# Swapping side chains on a minibinder against a DUF600 protein

The target was a DUF600 domain-containing protein from an unclassified Pseudoxanthomonas, possibly just one domain of it. Its site combined an exposed strand edge, neighbouring helices and loops, and the C-terminal tail, with many acidic side chains around a few aromatic ones.

Target sequence: MYVRVIMKKIHAFEGVYRLLVQEACSRVPGDAGKIWARSEIFDGVSTTGLYYLSRRNEHRAVYDGIDKLDARFNALHGEFIASGAPPFTAAILSIERTRRFFRDNVSFSVSYSYEDVSDMAFERRTELWLKDIFGRDPDLQFD

Starting minibinder, 75 residues: MPGYDGLDGYPERIRPYLEKLERTLRWIEENPEADAEAIARFAKTGIRARSRELYADLLLRILAAYDEAERRARR

A model of the two together, with the target as the first chain:
């Protein structure tokens, strides 16, 4: 019974994941093959960052036009709450996209954090995450 | 995201983002009847809050952190 409830929650998320991936991909150049979207939703605030690796292996950040992406992360967060699951405080969507002859192949993964992050500023937490993923401070260029 | 150390010219690379946050704060002041959802739609920077007061407070904190970083870098 308990396991079945958890599995229903996992399956209910599939539609939200598809919309998240579609929105993230729509906000980056079509030839970007590695994309990351990071959401923090905590204490009445949500923030979303969108990043990608350019054709020239430059790390880029998208800061504008990402309100819908943020809204989709909030929708996912709301599904956790509605299902009675503890809601995440942070989520990272990692996307790999390979352009093919007639279509793109897209794979993705989502990781969640449930930690209380109230004792550190958003921009500092984002910086630490970027260092962890990219190995050092990337030379971010903002679109 | 933005680090302070060894980032000569970094304020210039992030300036469009910071300017948009500052414009959003001005818009909040100029539109006292706008709720937090309207602010998020105006800003489009992926920031949302449950109230306009919390939204403005978050923007002020972000801008203060970058200002402090800039002051340290001038040393």
């Amino acid at each position: 019974m308990y396991v079945r409830v958890i599995m229903k929650k996992i399956h209910a998320f599939e539609g939200v994941y598809r919309l998240l991936v579609q929105e993230a991909c729509s906000r980056v150049p079509g030839d970007a093959g590695k994309i990351w979207a990071r959401s923090e939703i905590f204490d009445g605030v949500s923030t979303t960052g969108l990043y990608y690796l350019s054709r020239r292996n430059e790390h880029r950040a998208v800061y504008d036009g990402i309100d819908k992406l943020d809204a989709r992360f909030n929708a996912l967060h709301g599904e956790f709450i509605a299902s009675g699951a503890p809601p995440f405080t942070a989520a990272i969507l990692s996307i790999e996209r390979t352009r093919r002859f007639f279509r793109d192949n897209v794979s993705f993964s989502v990781s969640y954090s449930y930690e209380d992050v109230s004792d550190m500023a958003f921009e500092r937490r984002t910086e630490l995450w970027l260092k962890d993923i990219f190995g050092r401070d990337p030379d971010l260029q903002f679109d | 995201m933005p680090g302070y150390d060894g980032l000569d010219g970094y304020p210039e690379r992030i300036r469009p983002y910071l300017e948009k946050l500052e414009r959003t704060l001005r818009w909040i002041e100029e539109n006292p009847e706008a709720d937090a959802e309207a602010i998020a739609r105006f800003a489009k920077t992926g920031i949302r809050a449950r109230s306009r007061e919390l939204y403005a407070d978050l923007l002020l904190r972000i801008l203060a952190a970058y200002d402090e970083a800039e002051r340290r870098a001038r040393r």

The binder's short strand and flanking loops paired with the target's backbone around Ser46. Its first helix lay against the target's Tyr63 and Phe142, and its third reached the target's Phe122 and Glu123.

All structures and outcomes here were computed, and none was checked by experiment. Each swap was made in the binder and compared with the best version so far, called the working design.

## Trial 1: Arg13 to Met

Arg13, in the first helix, formed a salt bridge with the target's Asp139. When Met was introduced there, predicted binding was greatly weakened, and the binder could no longer be placed reliably. Met is long but uncharged, so the missing ion pair was the likely cause.

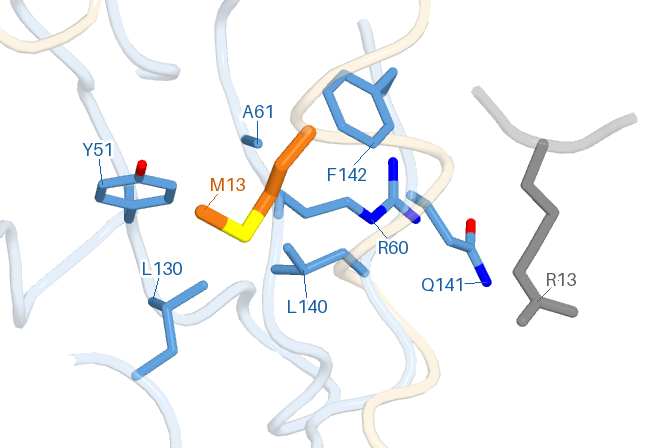
Arg13 to Met overlaid on the earlier pose near the target's Leu140, Gln141 and Phe142, with the old side chain gray, the new one orange and target residues blue. The close-ups each come from a single predicted structure, whose polar contacts are dashed; the discussion ignores those that don't recur across predictions.

## Trial 2: Pro16 to Asp

Pro16, also in the first helix, rested against the target's Tyr63. Basically, Asp pushed modelled binding far downward, leaving no convincing complex. A small carboxylate was probably a poor substitute for a nonpolar ring against tyrosine.

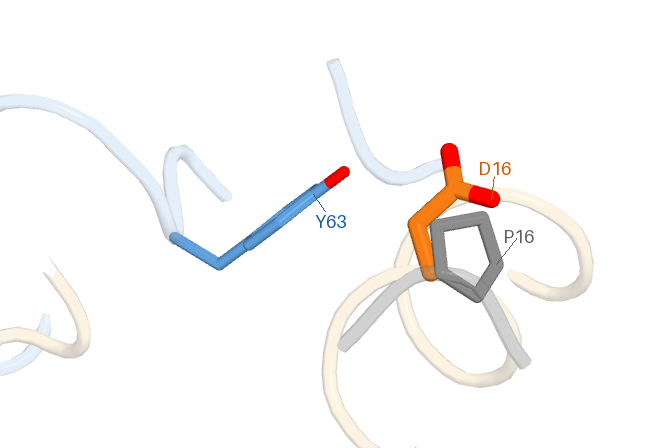
Pro16 to Asp overlaid on the earlier pose, beside the target's Tyr63.

## Trial 3: Lys44 to Phe

Lys44, in the loop before the strand, made backbone hydrogen bonds to the target's Gly65 and Ile66 and leaned on its Asp67. With Phe in its place, affinity was expected to fall steeply. No clear binding mode emerged. A bulky ring may have suited this acidic spot less well than a flexible, positive chain, upsetting the backbone pairing too.

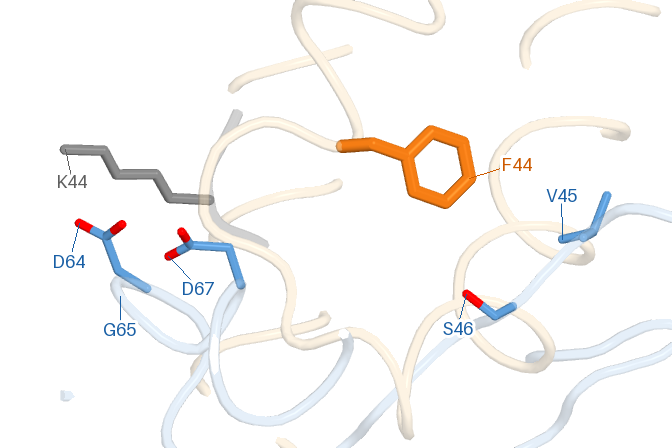
Lys44 to Phe overlaid on the earlier pose, near the target's Asp64, Gly65 and Asp67.

## Trial 4: Ala65 to Tyr

Ala65, in the third helix, touched only the target's Glu123. The binder with Tyr was predicted to bind more avidly, and it became the working design.

Tyr65 lay against the target's Glu123 and Arg124 and hydrogen-bonded to its Glu127. The binder's Ile62 and Tyr66 also met Glu123, and its Arg50 gained a salt bridge to the target's Asp43, although its Leu54 left the target's Gly44. Reach probably explained the gain: the ring covered more of the target helix and delivered a hydroxyl to a carboxylate beyond alanine's range.

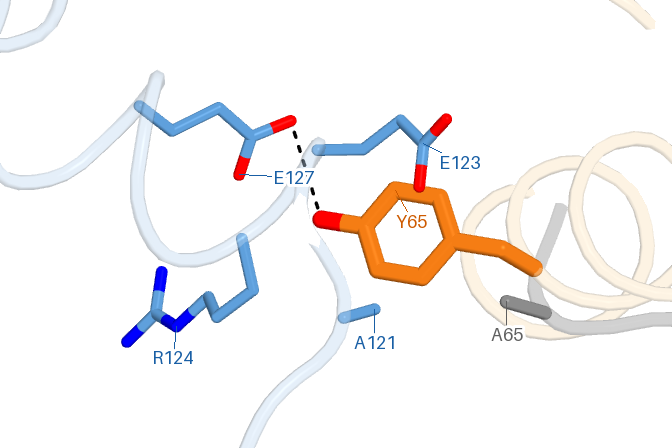
Ala65 to Tyr, with the target's Glu123, Arg124 and Glu127.

## Trial 5: Ala40 to Asp

Ala40, in the second helix, only grazed the target's Asp67. For the swap to Asp, predicted binding went down. The new residue found no lasting partner, and the binder's Tyr17 lost touch with the target's Phe142. Repulsion from Asp67 was a plausible reason.

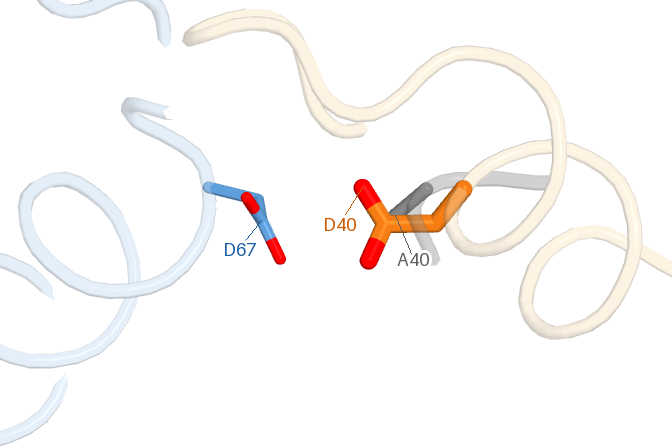
Ala40 to Asp, with the target's Asp67.

## Trial 6: Ile62 to Glu

Ile62, in the third helix, sat against the target's Glu123. When Glu was put there, computed binding weakened drastically, and the binder's position became uncertain. The swap probably cost nonpolar packing while setting one carboxylate against another.

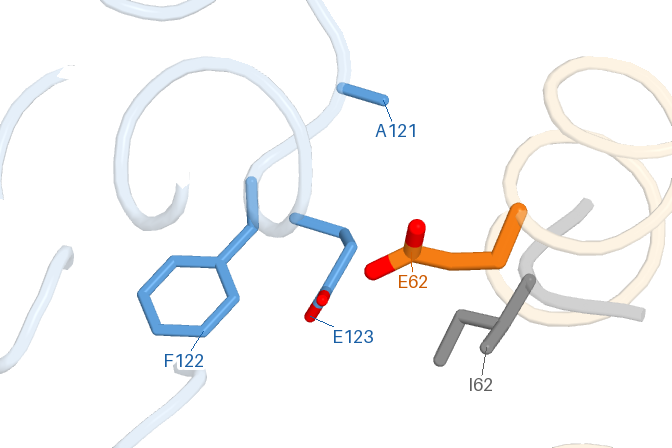
Ile62 to Glu, with the target's Ala121, Phe122 and Glu123.

## Trial 7: Tyr65 to Arg

Tyr65 contacted the target's Glu123 and Arg124 and hydrogen-bonded to its Glu127. Arg left modelled binding essentially where it was, so the working design kept Tyr.

Arg65 packed against the same residues and formed a salt bridge with Glu127, but brought its charge close to Arg124. The binder's Ile62 and Tyr66 let go of Glu123, while its Arg13, Pro16 and Leu58 gained packing on the target's Asp139, Phe142 and Phe122, respectively. These effects apparently balanced, suggesting that reaching Glu127 mattered more than having a ring.

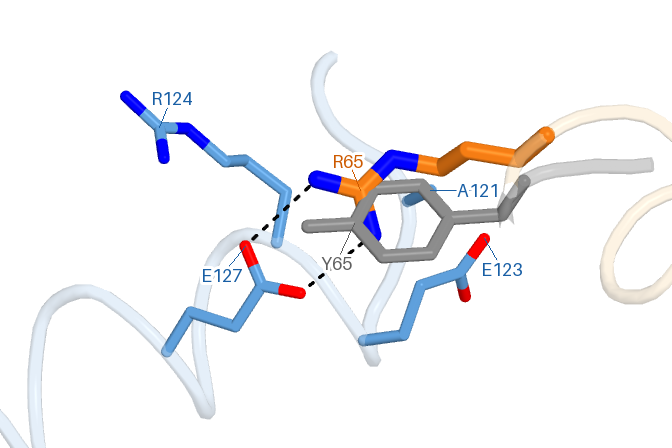
Tyr65 to Arg, with the target's Glu123, Arg124 and Glu127.

## Trial 8: Thr45 to Val

Thr45, in the loop before the strand, brushed the target's Thr48, Tyr63 and Ile66. With Val there, affinity was expected to stay put, and the swap was not carried forward. The same faint contacts remained. Thr and Val have nearly the same shape, so the hydroxyl seemed to contribute little.

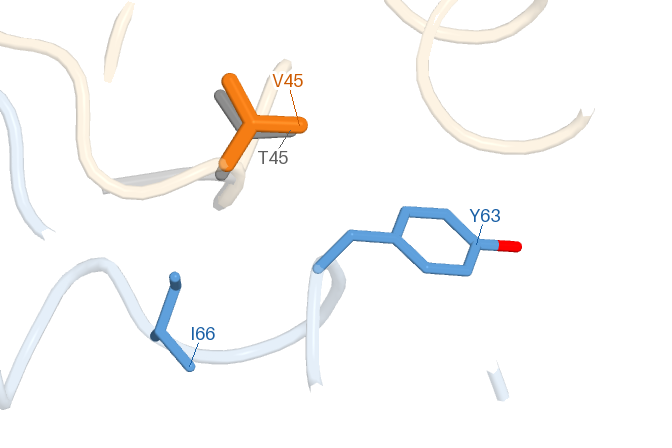
Thr45 to Val, with the target's Tyr63 and Ile66.

## Trial 9: Ile14 to Gln

Ile14, in the first helix, packed against the target's Phe142. The binder with Gln was predicted to bind far less avidly and had no well-defined place on the target. A polar amide presumably could not replace branched hydrocarbon against that ring.

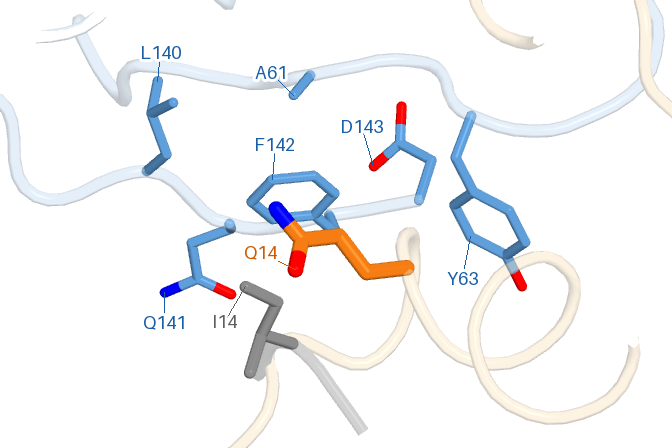
Ile14 to Gln overlaid on the earlier pose, near the target's Tyr63, Leu140 and Phe142.

## Trial 10: Leu58 to Phe

Leu58, in the third helix, made only glancing contact with the target's Val45 and Thr47. On the swap to Phe, predicted binding went up, and the working design now carried both Phe58 and Tyr65.

Phe58 packed against the target's Val45, Thr47 and Phe122, probably filling a largely nonpolar space that Leu had left loose. The binder's N-terminal loop also engaged the target: Asp5 formed a salt bridge with Arg124 and a backbone hydrogen bond with Lys131, and Leu7 settled on Leu130. Meanwhile the binder's Arg50 lost its bonds to the target's Asp43, and Tyr65 stopped packing on Arg124.

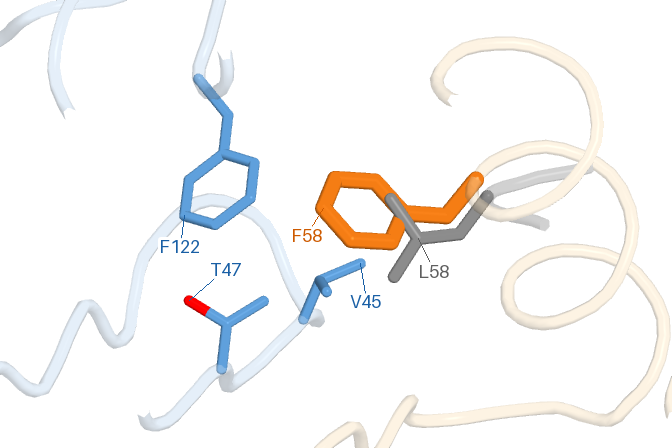
Leu58 to Phe, with the target's Val45, Thr47 and Phe122.

## Trial 11: Phe58 to Pro

Phe58 spanned the target's Val45, Thr47 and Phe122. When Pro was introduced, modelled binding was severely weakened. Pro58 held no steady contact, the binder shifted, and its Asp5 and Leu7 lost their contacts. Besides emptying the space, proline probably distorted the helix, since it cannot donate a backbone hydrogen bond.

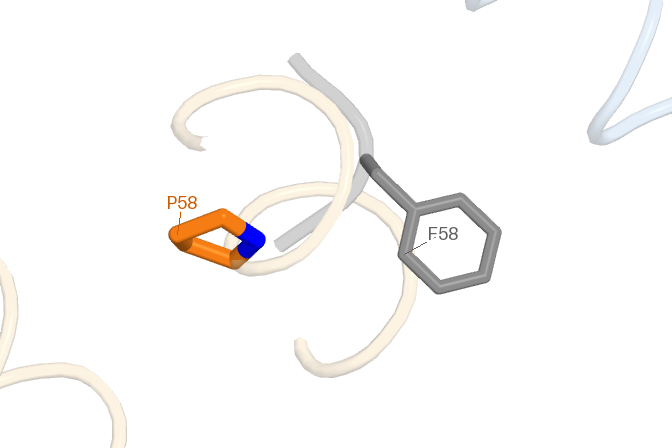
Phe58 to Pro with the old binder overlaid on the new pose, and no target residue near enough to draw.

## Trial 12: Arg50 to His

Arg50, just after the strand, lay against the target's Gly44 and hydrogen-bonded to it backbone to backbone. His drove computed binding sharply downward, with no trustworthy placement. Histidine could in principle make the same backbone bond, so the contacts did not fully explain this. Losing a long positive chain near the target's Asp43 may have contributed.

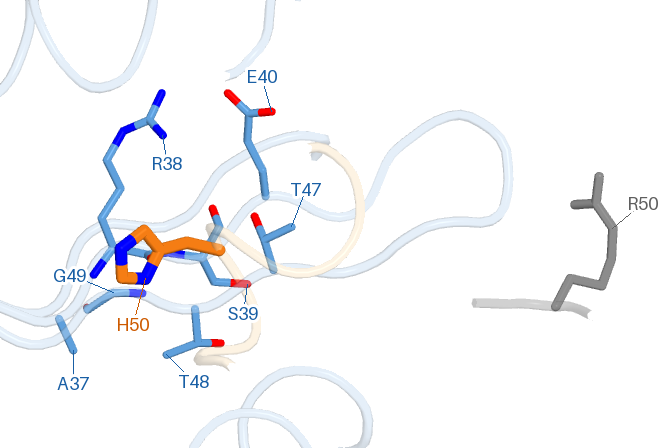
Arg50 to His overlaid on the earlier pose, with the target's Arg38, Ser39, Glu40 and Thr47.

## Trial 13: Pro16 to Glu

Pro16 still rested on the target's Tyr63. With Glu there, affinity was expected to decrease. Glu16 made no persistent contact, and the binder moved: its Arg48 gained packing on the target's Asp70, but its Asp5 and Leu7 came away from the target's Leu130 and Lys131 region. As with Asp earlier, an acid seemed unable to replace proline's fit against the tyrosine.

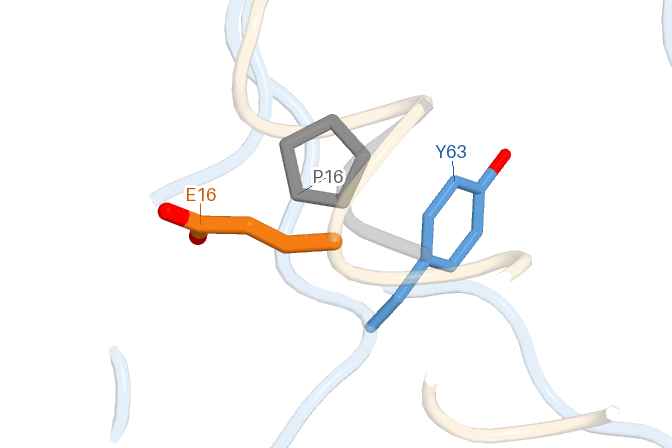
Pro16 to Glu, with the target's Tyr63.

## Trial 14: Ile47 to Leu

Ile47, in the strand, lightly touched the target's Ser46, Thr47 and Asp70. The binder with Leu was predicted to bind much less avidly, and no dependable complex formed. Such light contacts could not account for that. Beta-branched residues favor strands, so Ile may have been holding the pairing segment in shape.

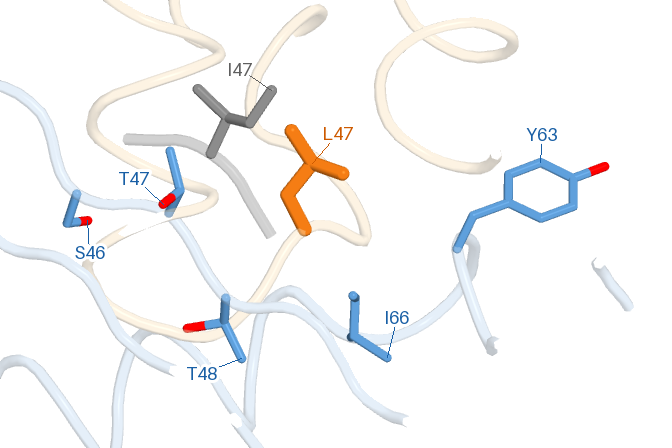
Ile47 to Leu overlaid on the earlier pose, near the target's Ser46, Thr47 and Thr48.

## Trial 15: Tyr66 to Ser

Tyr66, in the third helix, lay against the target's Glu123 and hydrogen-bonded to its Glu127. For Ser, predicted binding went down a long way, and the docking was unresolved. Ser kept a hydroxyl but was probably too short to reach Glu127 or cover Glu123.

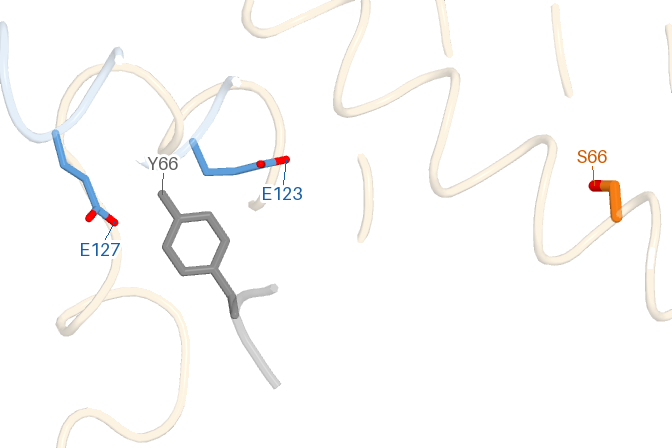
Tyr66 to Ser overlaid on the earlier pose, with the target's Glu123 and Glu127.

## Trial 16: Ala49 to Leu

Ala49, in the strand, skimmed the target's Gly44 and Val45. When Leu was introduced, modelled binding was greatly weakened. Leu49 did pack against Val45, but the binder's Asp5 and Leu7 lost their hold on the target's Arg124, Leu130 and Lys131. The extra bulk may have altered how the binder sat, gaining a local contact at the expense of distant ones.

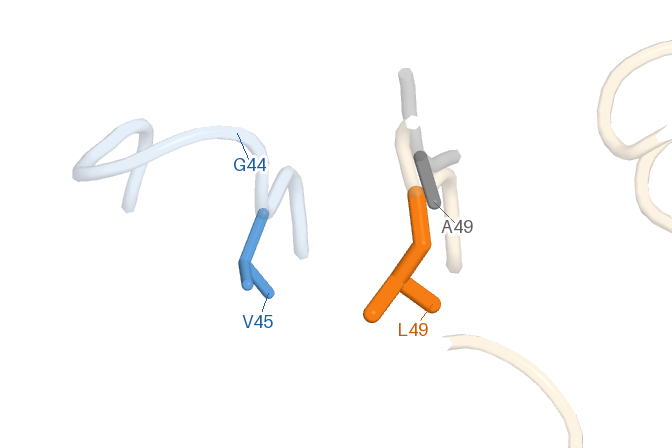
Ala49 to Leu, with the target's Gly44 and Val45.

## Trial 17: Gly46 to Leu

Gly46, in the loop entering the strand, hydrogen-bonded backbone to backbone with the target's Thr48. Basically, Leu sent computed binding far downward, and the binder found no convincing seat. This close approach probably left no room for a side chain, or required a conformation that glycine adopts most easily.

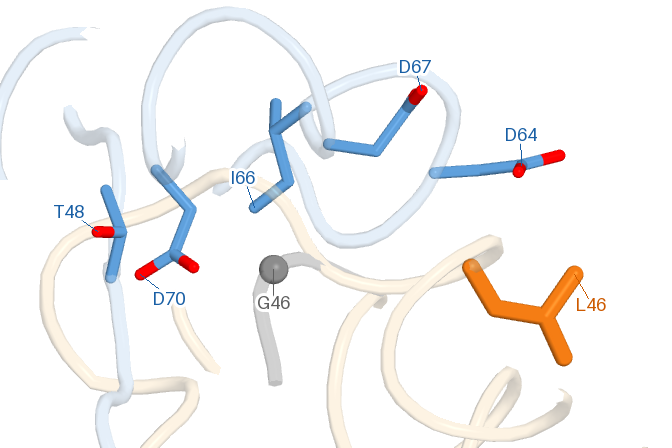
Gly46 to Leu overlaid on the earlier pose, near the target's Thr48, Ile66, Asp67 and Asp70.

## Trial 18: Arg48 to Gly

Arg48, in the strand, paired with the backbone of the target's Ser46, formed a salt bridge with its Asp70 and touched its Ala71. With Gly there, affinity was expected to drop heavily. The complex was no longer well defined. Removing the side chain sacrificed both charge and packing, and probably loosened the strand too.

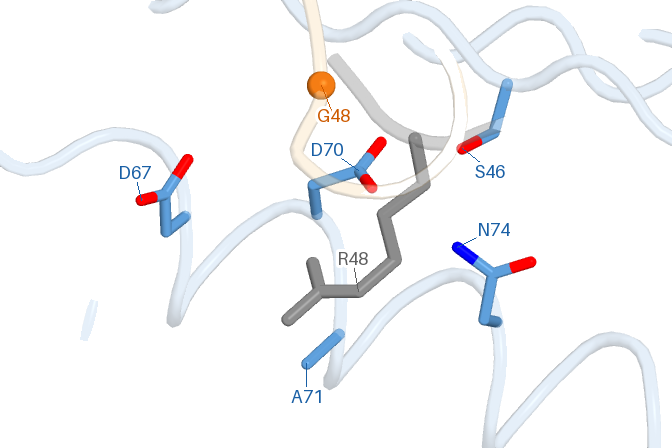
Arg48 to Gly, with the target's Ser46, Asp70 and Ala71.

## Trial 19: Tyr65 to Ala

Tyr65 now lay against the target's Glu123 and Glu127, hydrogen-bonding to the latter. The binder with Ala was predicted to bind less avidly.

Ala65 reached only Glu123, and the binder's N-terminal loop rearranged. Its Asp5 and Leu7 contacts disappeared, while its Met1 met the target's Tyr51 and Phe142, and its Pro2 met Phe122. These new contacts apparently did not compensate, so a long side chain at position 65 still seemed useful with Phe58 present.

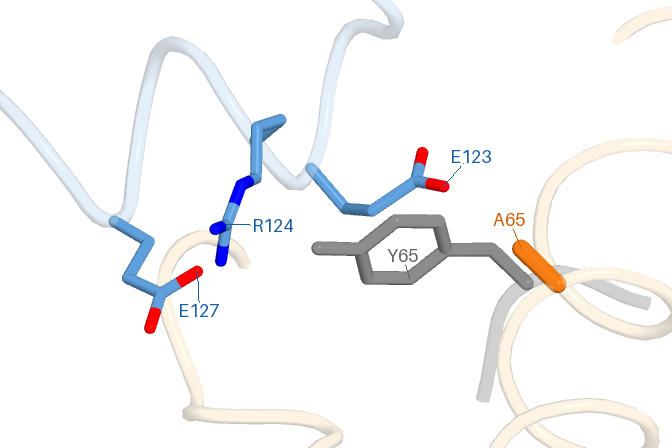
Tyr65 to Ala, with the target's Glu123, Arg124 and Glu127.

## The final design

The best design carried Ala65 to Tyr and Leu58 to Phe. Its interface was modelled with confidence, and it was predicted to bind far better than the start.

Final sequence: MPGYDGLDGYPERIRPYLEKLERTLRWIEENPEADAEAIARFAKTGIRARSRELYADFLLRILAYYDEAERRARR

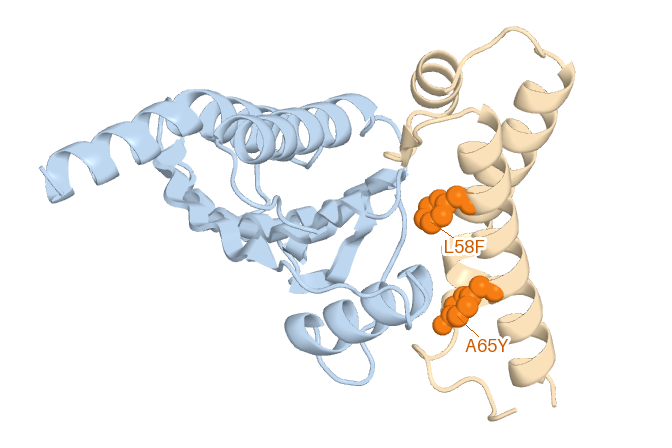
The whole final complex, with the target pale blue, the binder pale orange and the side chains that differ from the start as orange spheres.

## What this target wants from a binder

The predictions favored a closely fitted backbone pairing along the target's strand edge, carried by the binder's Lys44, Gly46, Arg48 and Arg50. That segment did best with glycine at 46, a beta-branched residue at 47, a small one at 49, and long positive chains at 44, 48 and 50, with Arg48 meeting the target's Asp70. Thr and Val served about equally at 45.

On the third helix, they favored an aromatic ring at 58 against the target's Val45, Thr47 and Phe122, a nonpolar residue at 62, and long hydrogen-bond donors at 65 and 66 that reached the target's Glu127. Tyr suited both, and Arg did about as well at 65. On the first helix, they favored Arg13 opposite the target's Asp139, with nonpolar Ile14 and Pro16 against its Phe142 and Tyr63.

The changes to avoid, by these predictions, were acids at 16, 40 or 62, a polar residue at 14, loss of the charge at 13, added bulk at 46 or 49, proline at 58, and short side chains at 48, 65 or 66.